# Shaping a minibinder against a response regulator

An aspartate sits among leucines and isoleucines on one face of this target, a response regulator from Gammaproteobacteria. A 93-residue minibinder meets that mixed surface with its first and third helices.

Target sequence: MKNILIIEDDSFKADSLEQFLIQYNSKADIKIAGSLAEAINSVNREVFDLILVDMAIPSHPSVAGGGAPTSLLTGGIDVLLELNYLNRKDPCIVVTQYPDIDISGKFYDLKQAKFEFKDQLGCDVIDCIEYKEGESSWQHSLKNILDEL

Starting binder: GEEEVYEIIDEILEIEEELFQLIAILKNAKDKESRREASEEVQKLMEELQKEIEKLADEFDGFDVDEDLKLFFERLYRTAEYLIELIEKKMDR

This is the structural model for those sequences.
């Protein structure tokens, strides 16, 4: 597990995920995409051994002289759809700070959500985990998933 | 310019969000009225998407656009088309 993409606009959460992954594999090559536009460009340029996907991300980076980017509550789904379009098999784990996920206008708990991504949208997600700042539960969950890859 | 391009992105993303809602409606709809309402909304969204495509084509003809930005736009357009296909398949059931 060497080439990793983290899709996350919250720099503190992104740093926490990165530090965990470096501890898990000190030779990991980690890229961070803070917006939908950056994530789409990344997955079109290379294949990843793991993709960590947050649902809520901005549409694009801030542009000088432009307004604030649109906040996309389900922007992570657009990345999953692009991977589906590209017929990609990169392992994707959704990492969210909420106990449920909005898929097509309805909320599903994390256990159900991974099946709904496939059933409704044709997208493959190997697991969904809840991130809580200052707790180790997401680290144990992520480690257990990574140990089985 | 570039600001107008990002405005077009935002409109396409709004269309995508509405298409997501229609997928959920059609997954659960069994009655003729709900399916008719979904069909009318799909037609409206297809017309809106076509307008945004025409605006985008005008912007690309009018100035040099970064290739990464072009890729991003092509992806958004492809996603909207895919969602429309999913909705049309569910309407045919």
């Amino acid at each position: 597990m060497k080439n990793i993409l983290i899709i996350e606009d919250d720099s503190f959460k992104a740093d926490s995920l990165e530090q965990f992954l470096i501890q898990y594999n000190s030779k990991a090559d980690i890229k961070i995409a803070g917006s939908l536009a950056e994530a789409i460009n990344s997955v079109n340029r290379e294949v990843f051994d793991l993709i960590l996907v947050d649902m809520a991300i901005p549409s694009h980076p801030s542009v000088a002289g432009g307004g604030a980017p649109t906040s996309l509550l389900t922007g992570g789904i657009d990345v999953l759809l692009e991977l589906n379009y590209l017929n990609r098999k990169d392992p994707c784990i959704v990492v969210t700070q909420y106990p449920d996920i909005d898929i097509s206008g309805k909320f599903y708990d994390l256990k159900q959500a991974k099946f709904e991504f496939k059933d409704q949208l044709g997208c493959d997600v190997i697991d969904c985990i809840e991130y809580k700042e200052g707790e180790s539960s997401w680290q144990h969950s992520l480690k257990n998933i990574l140990d089985e890859l | 310019g570039e600001e107008e391009v990002y405005e077009i992105i935002d409109e396409i993303l709004e269309i995508e969000e509405e298409l997501f809602q229609l997928i959920a409606i059609l997954k659960n709809a069994k009655d003729k009225e709900s399916r008719r309402e979904a069909s009318e909304e799909v037609q409206k969204l297809m017309e809106e998407l076509q307008k945004e495509i025409e605006k985008l084509a005008d912007e690309f003809d009018g100035f040099d656009v970064d290739e990464d930005l072009k890729l991003f736009f092509e992806r958004l357009y492809r996603t909207a088309e895919y969602l429309i296909e999913l909705i049309e398949k569910k309407m045919d059931r």

All structures and binding effects here are computed, not measured, and may be mistaken. Each candidate is built from and compared with the parent, the best design so far. Residues belong to the binder unless marked as the target's.

## Along both helices

How do E2H and Y82L alter the interaction? E2 grazes target V63, while Y82 rests on target L81 and hydrogen-bonds to the backbone of target L121.

The predicted interaction is diminished, and the parent stays. No reliable pose emerges to show which mutation is responsible.

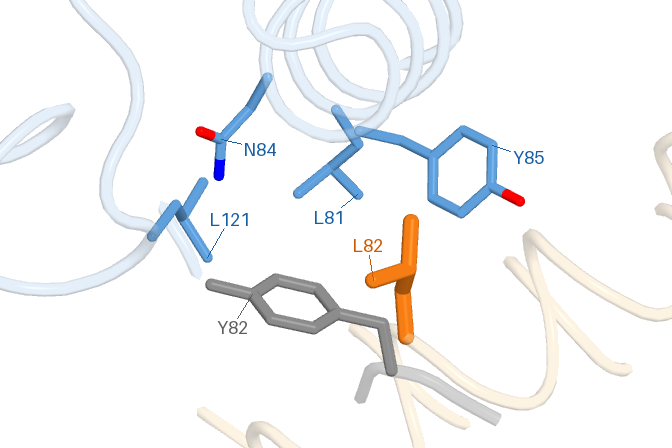
Y82L near target L81 and L121, with the old side chain gray, the new one orange and target residues blue. Dashes in these pictures mark polar contacts in a single prediction; a bond that most other predictions lack is treated as absent in the text.

What happens to binding with E17R and Y82F? E17, on helix 1, only brushes target L72; Y82, on helix 3, contacts target L81 and L121.

Predicted binding increases, and both carry forward. R17 hydrogen-bonds to target T74 and forms a salt bridge with the aspartate, target D78. F82 lies against both leucines. Either charge pairing or nonpolar packing could explain the gain.

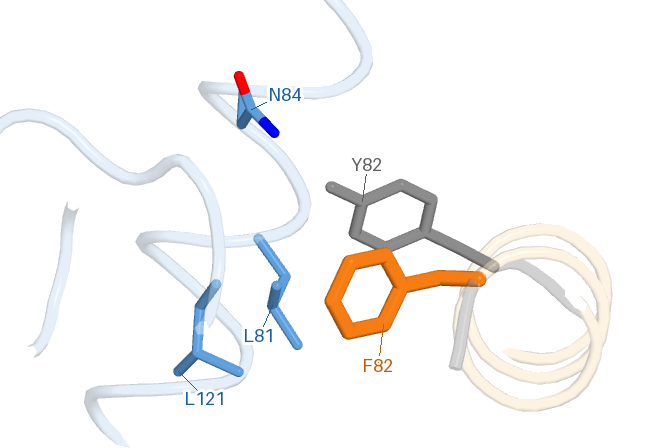
Y82F beside target L81, N84 and L121.

## The middle of helix 3

How would F72I and R78H change engagement? F72 covers target L36 and A37; R78 pairs with target E82 and leans on target Y85.

Modelled engagement is about unchanged, so neither is kept. I72 retains both partners, while H78 trades the salt bridge for a hydrogen bond to target Y85.

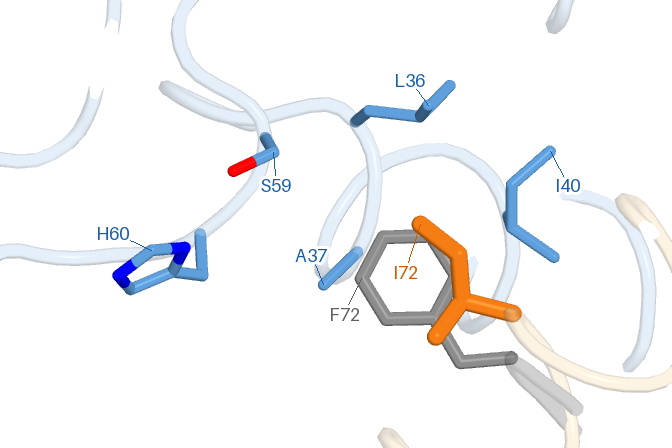
F72I among target L36, A37 and I40.

Is binding enhanced by R78H alone, replacing the arginine against target E82 and Y85?

Yes, predicted binding is enhanced, making this the parent. H78 rests on target Y85, and R75 switches its salt bridge from target D78 to target E82. A compact ring may suit the tyrosine, and F72I apparently offsets that benefit in the previous candidate.

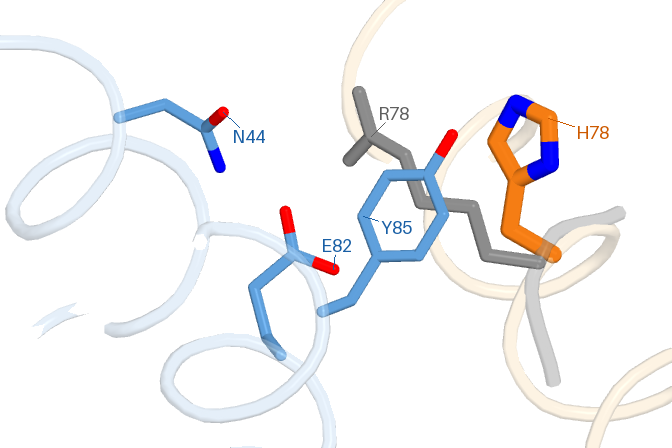
R78H beside target E82 and Y85.

## Around the target's acidic helix

Do L13M and R75I push affinity up or down? L13 touches target L72; R75 lies against target I40 and pairs with target E82.

Down, the prediction says, and both are dropped. M13 also reaches target L36, while I75 keeps its packing without the salt bridge. The lost charge pair or methionine's different shape could be responsible.

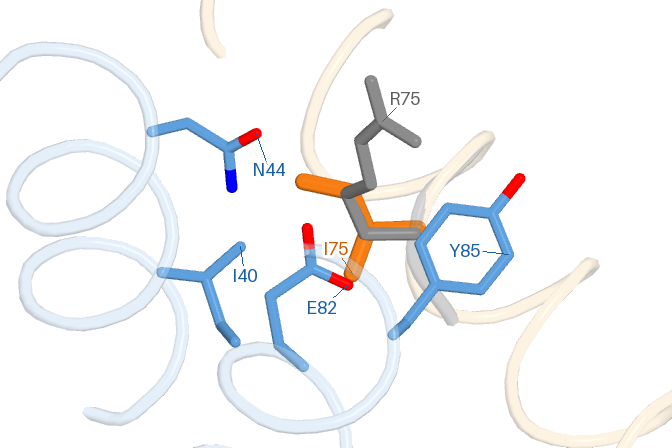
R75I near target I40 and E82.

Would I regret ordering R17P, which replaces the arginine bonded to target T74 and D78?

Probably: predicted binding gets far worse, with no dependable pose, so R17 stays. Proline cannot make those side-chain bonds and likely distorts helix 1.

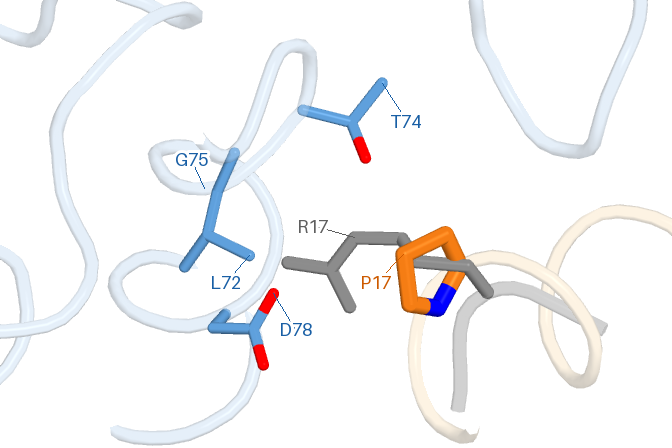
R17P laid onto the parent's pose, near target T74 and D78.

How do F72I and R75E alter the interaction? F72 covers target L36, A37 and I40; R75 meets target I40 and E82.

The computed interaction is enhanced, and both are kept. I72 touches target A37 and I40, E75 retains arginine's packing, and H78 gains hydrogen bonds to target E82 and Y85. Only R75E separates this from the earlier F72I/R78H candidate, so glutamate appears helpful here despite the like charge of nearby target D78. It may act indirectly, through H78.

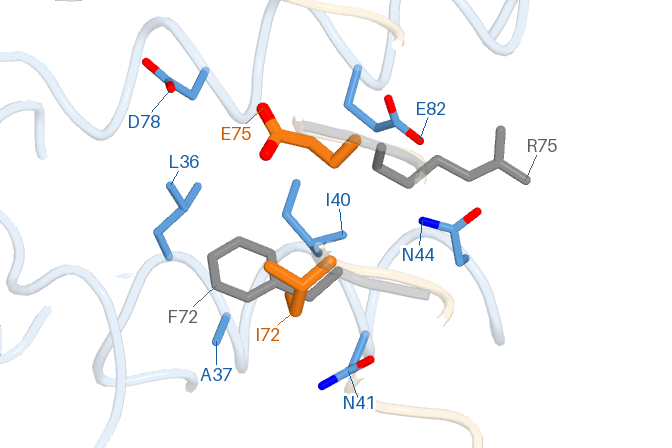
R75E and F72I with target A37, I40, D78 and E82.

## The target's loops and the neighboring rim

What happens to binding with D10A? D10 hydrogen-bonds to target S59 and H60 and sits against target T70.

Predicted binding decreases sharply, and D10 stays. Alanine makes no lasting contact, and Y6 loses target V63, suggesting that the aspartate anchors this loop.

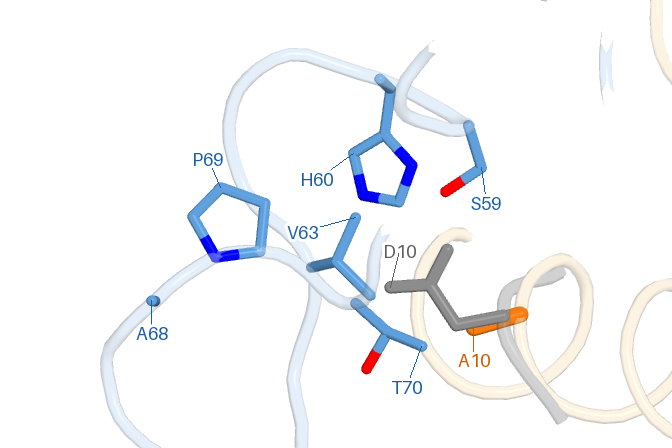
D10A beside target S59, H60 and T70.

How would D10H and L71Y change engagement? D10 holds that same loop, while L71 lies on target N41 and N44.

They greatly weaken modelled engagement and are discarded. The pose is uncertain, so lost loop bonds and crowding by tyrosine are only possibilities.

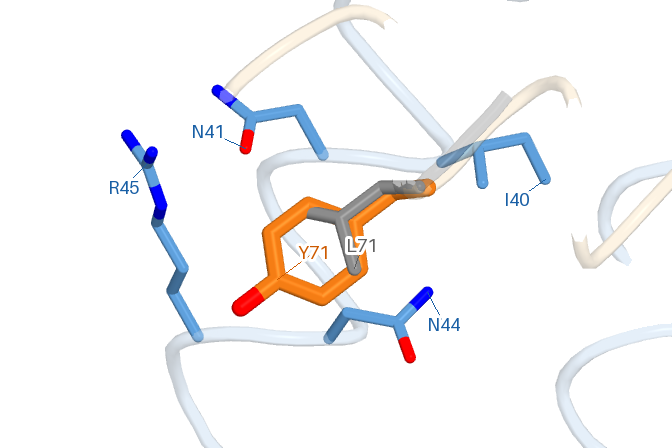
L71Y near target N41 and N44.

Is binding enhanced by D10R with L13N? D10 bonds to target S59 and H60; L13 nestles among target L36, S59 and L72.

No, predicted binding is greatly diminished, and the parent stands. No convincing pose forms. Reversing a charge or placing a polar amide between leucines could each be costly.

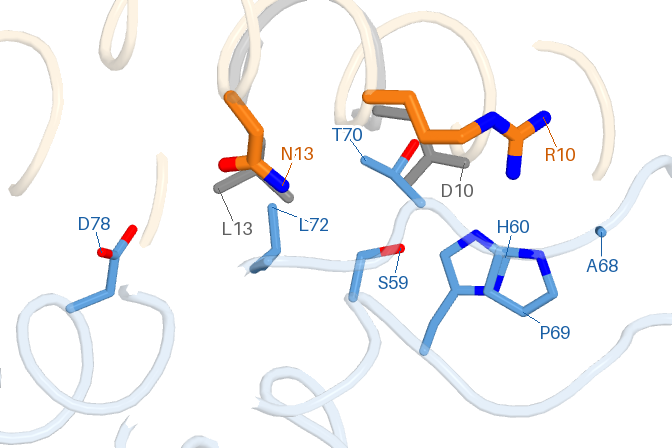
L13N and D10R laid onto the parent's pose, near target S59, H60 and L72.

Do R17M and E67D push affinity up or down? R17 bonds to target T74 and D78; E67 skims target N41 and R45.

Expected affinity goes down, so neither is retained. M17 merely brushes target L72, L73 and T74, and D67 finds no stable partner. Losing arginine's polar bonds is a plausible cause, though not an isolated one.

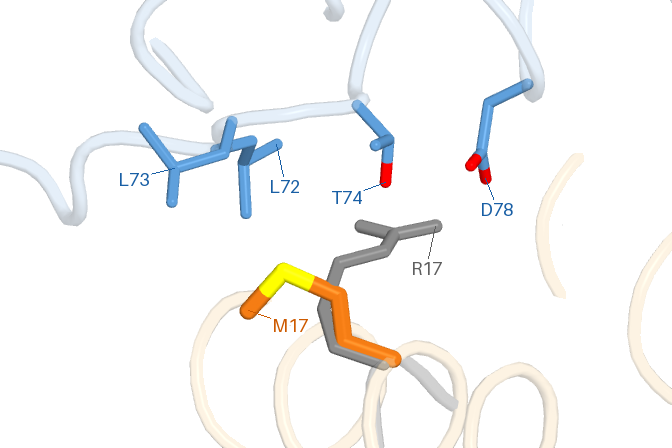
R17M beside target T74 and D78.

Would I regret ordering L13F, at the leucine surrounded by target L36, S59 and L72?

Probably, since computed binding gets far worse; L13 stays. Phenylalanine touches the same residues, so contacts alone do not explain the drop. Its rigid ring may fit poorly.

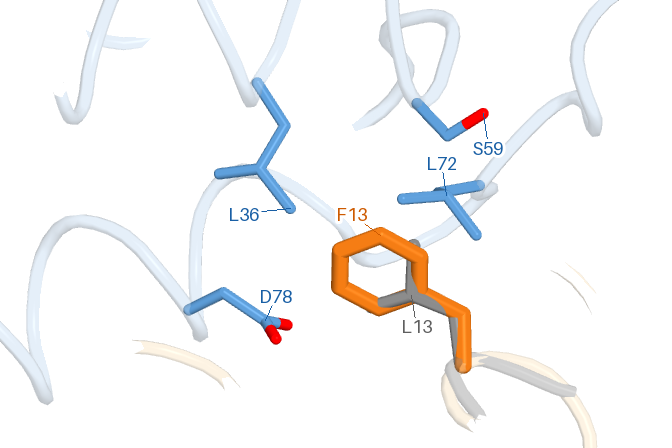
L13F among target L36, S59 and L72.

How does E67L alter the interaction, given that E67 only grazes target N41 and R45?

The predicted interaction is diminished, and E67 remains. Leucine grazes the same pair, but presumably loses glutamate's attraction to the arginine.

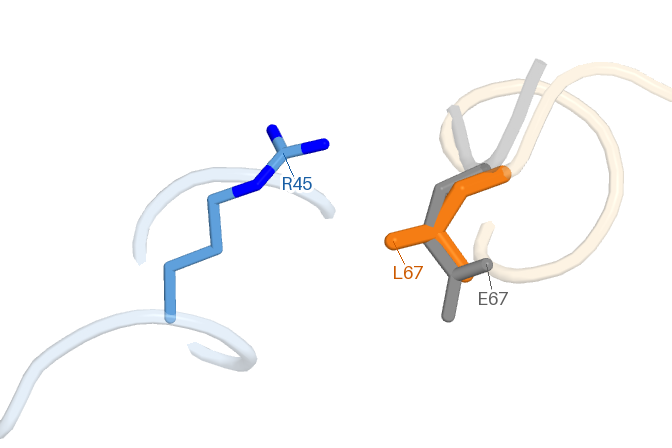
E67L near target R45.

What happens to binding with L13A and D68N? L13 contacts target L36, S59 and L72; D68 touches target N41 and pairs with target R45.

Modelled binding decreases steeply, and both are dropped. A13 reaches only target L72, N68 replaces the salt bridge with a hydrogen bond, and R17 loses its bonds to target T74 and D78. An underfilled pocket and lost charge pairs may both contribute.

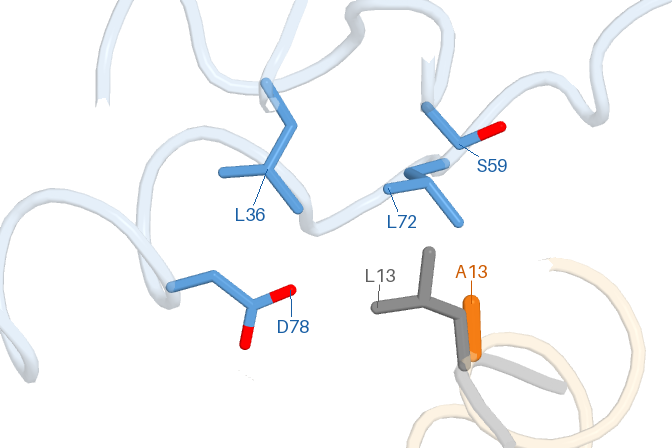
L13A among target L36, S59 and L72.

## Across helix 3 and out to the edges

How would L71G and T79V change engagement? L71 rests on target N41 and N44, while T79 hardly reaches target L81.

They strengthen predicted engagement and join the parent. G71 makes little contact, V79 settles against target L81, F20 gains target L121, and R17 adds a bond to the backbone of target T74. Valine's nonpolar surface may suit the leucine, or shedding bulk at 71 may let the helices seat better.

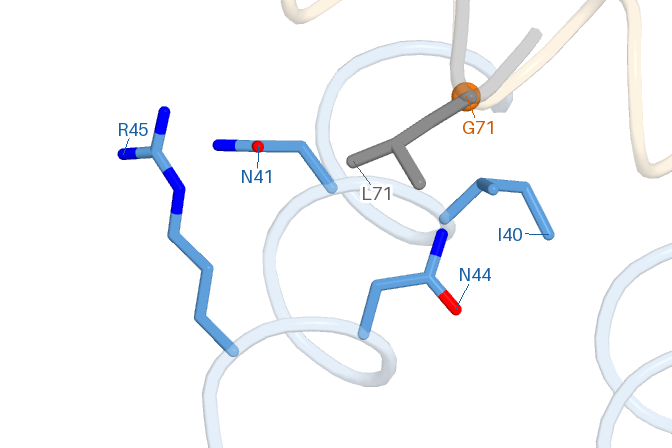
L71G near target I40, N41 and N44.

Is binding enhanced by Y6W with E75S? Y6 leans on target H60; E75 lies across target I40, D78 and E82.

No, computed binding is diminished, and the parent stays. W6 adds target A37 and V63, and S75 hydrogen-bonds to target E82. However, R17 loosens against target T74 and F20 leaves target L81, which may outweigh the additions.

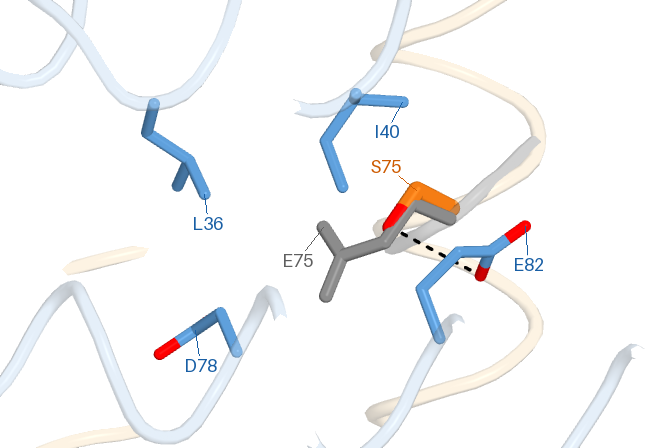
E75S beside target I40, D78 and E82.

Do Y6Q and I72F push affinity up or down? Y6 touches target H60, and I72 covers target L36 and A37.

Far down, by prediction, with no trustworthy pose; neither is kept. Earlier parents accommodate F72, which casts suspicion on losing the Y6 ring without proving it responsible.

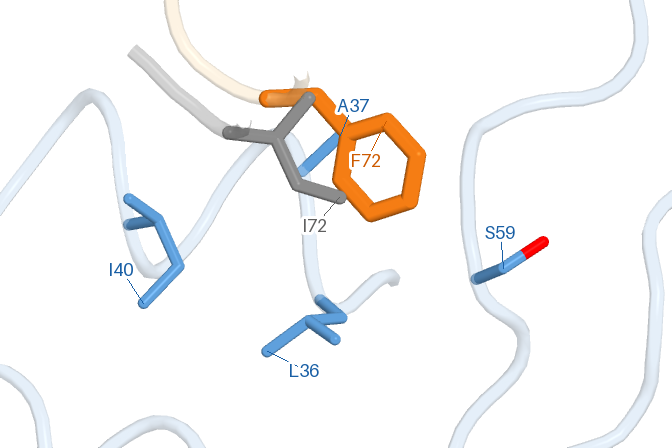
I72F among target L36, A37 and I40.

Would I regret ordering E3Q with F20L? E3 brushes target G66, while F20 spans target L81, S104 and L121.

Not really: predicted binding is about unchanged, and the parent is retained. Q3 has no persistent contact and L20 keeps only target S104. The contacts do not explain why this costs so little.

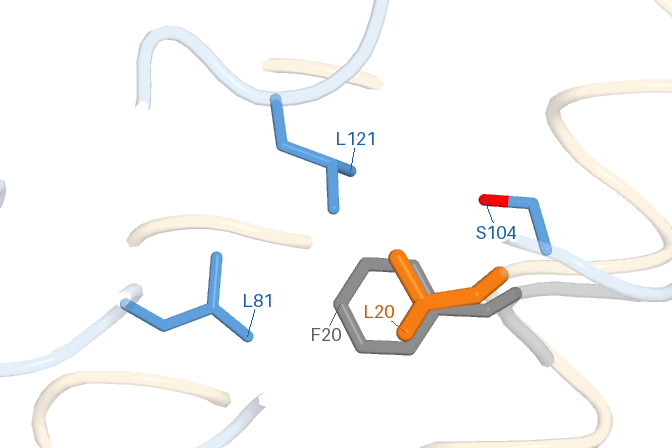
F20L near target L81, S104 and L121.

## The whole interface

The best design is the L71G/T79V candidate, which also carries E17R, F72I, R75E, R78H and Y82F. Its modelled interface is confident, and it is predicted to bind far better than the start.

Final binder: GEEEVYEIIDEILEIERELFQLIAILKNAKDKESRREASEEVQKLMEELQKEIEKLADEFDGFDVDEDLKGIFEELYHVAEFLIELIEKKMDR

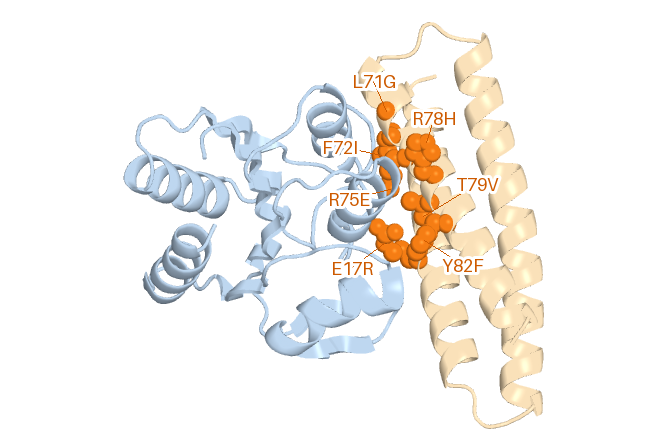
The final complex, with the target pale blue, the binder pale orange and side chains that differ from the start as orange spheres.

On helix 1, the predictions favor aspartate at 10 for the loop around target S59, leucine at 13 between target L36 and L72, and arginine at 17 for target T74 and D78. Tyrosine at 6 seems worth keeping against target H60, while position 20 appears to tolerate leucine.

On helix 3, they favor glutamate at 67 near target R45, glutamate at 75 across target I40 and E82, and histidine at 78 against target Y85. Support for aspartate at 68, glycine at 71 and nonpolar I72, V79 and F82 comes only from paired mutations.

The predictions argue against proline at 17, stripping the acid from 10 or 67, and an aromatic ring at 13; small or polar replacements at 13 are also suspect.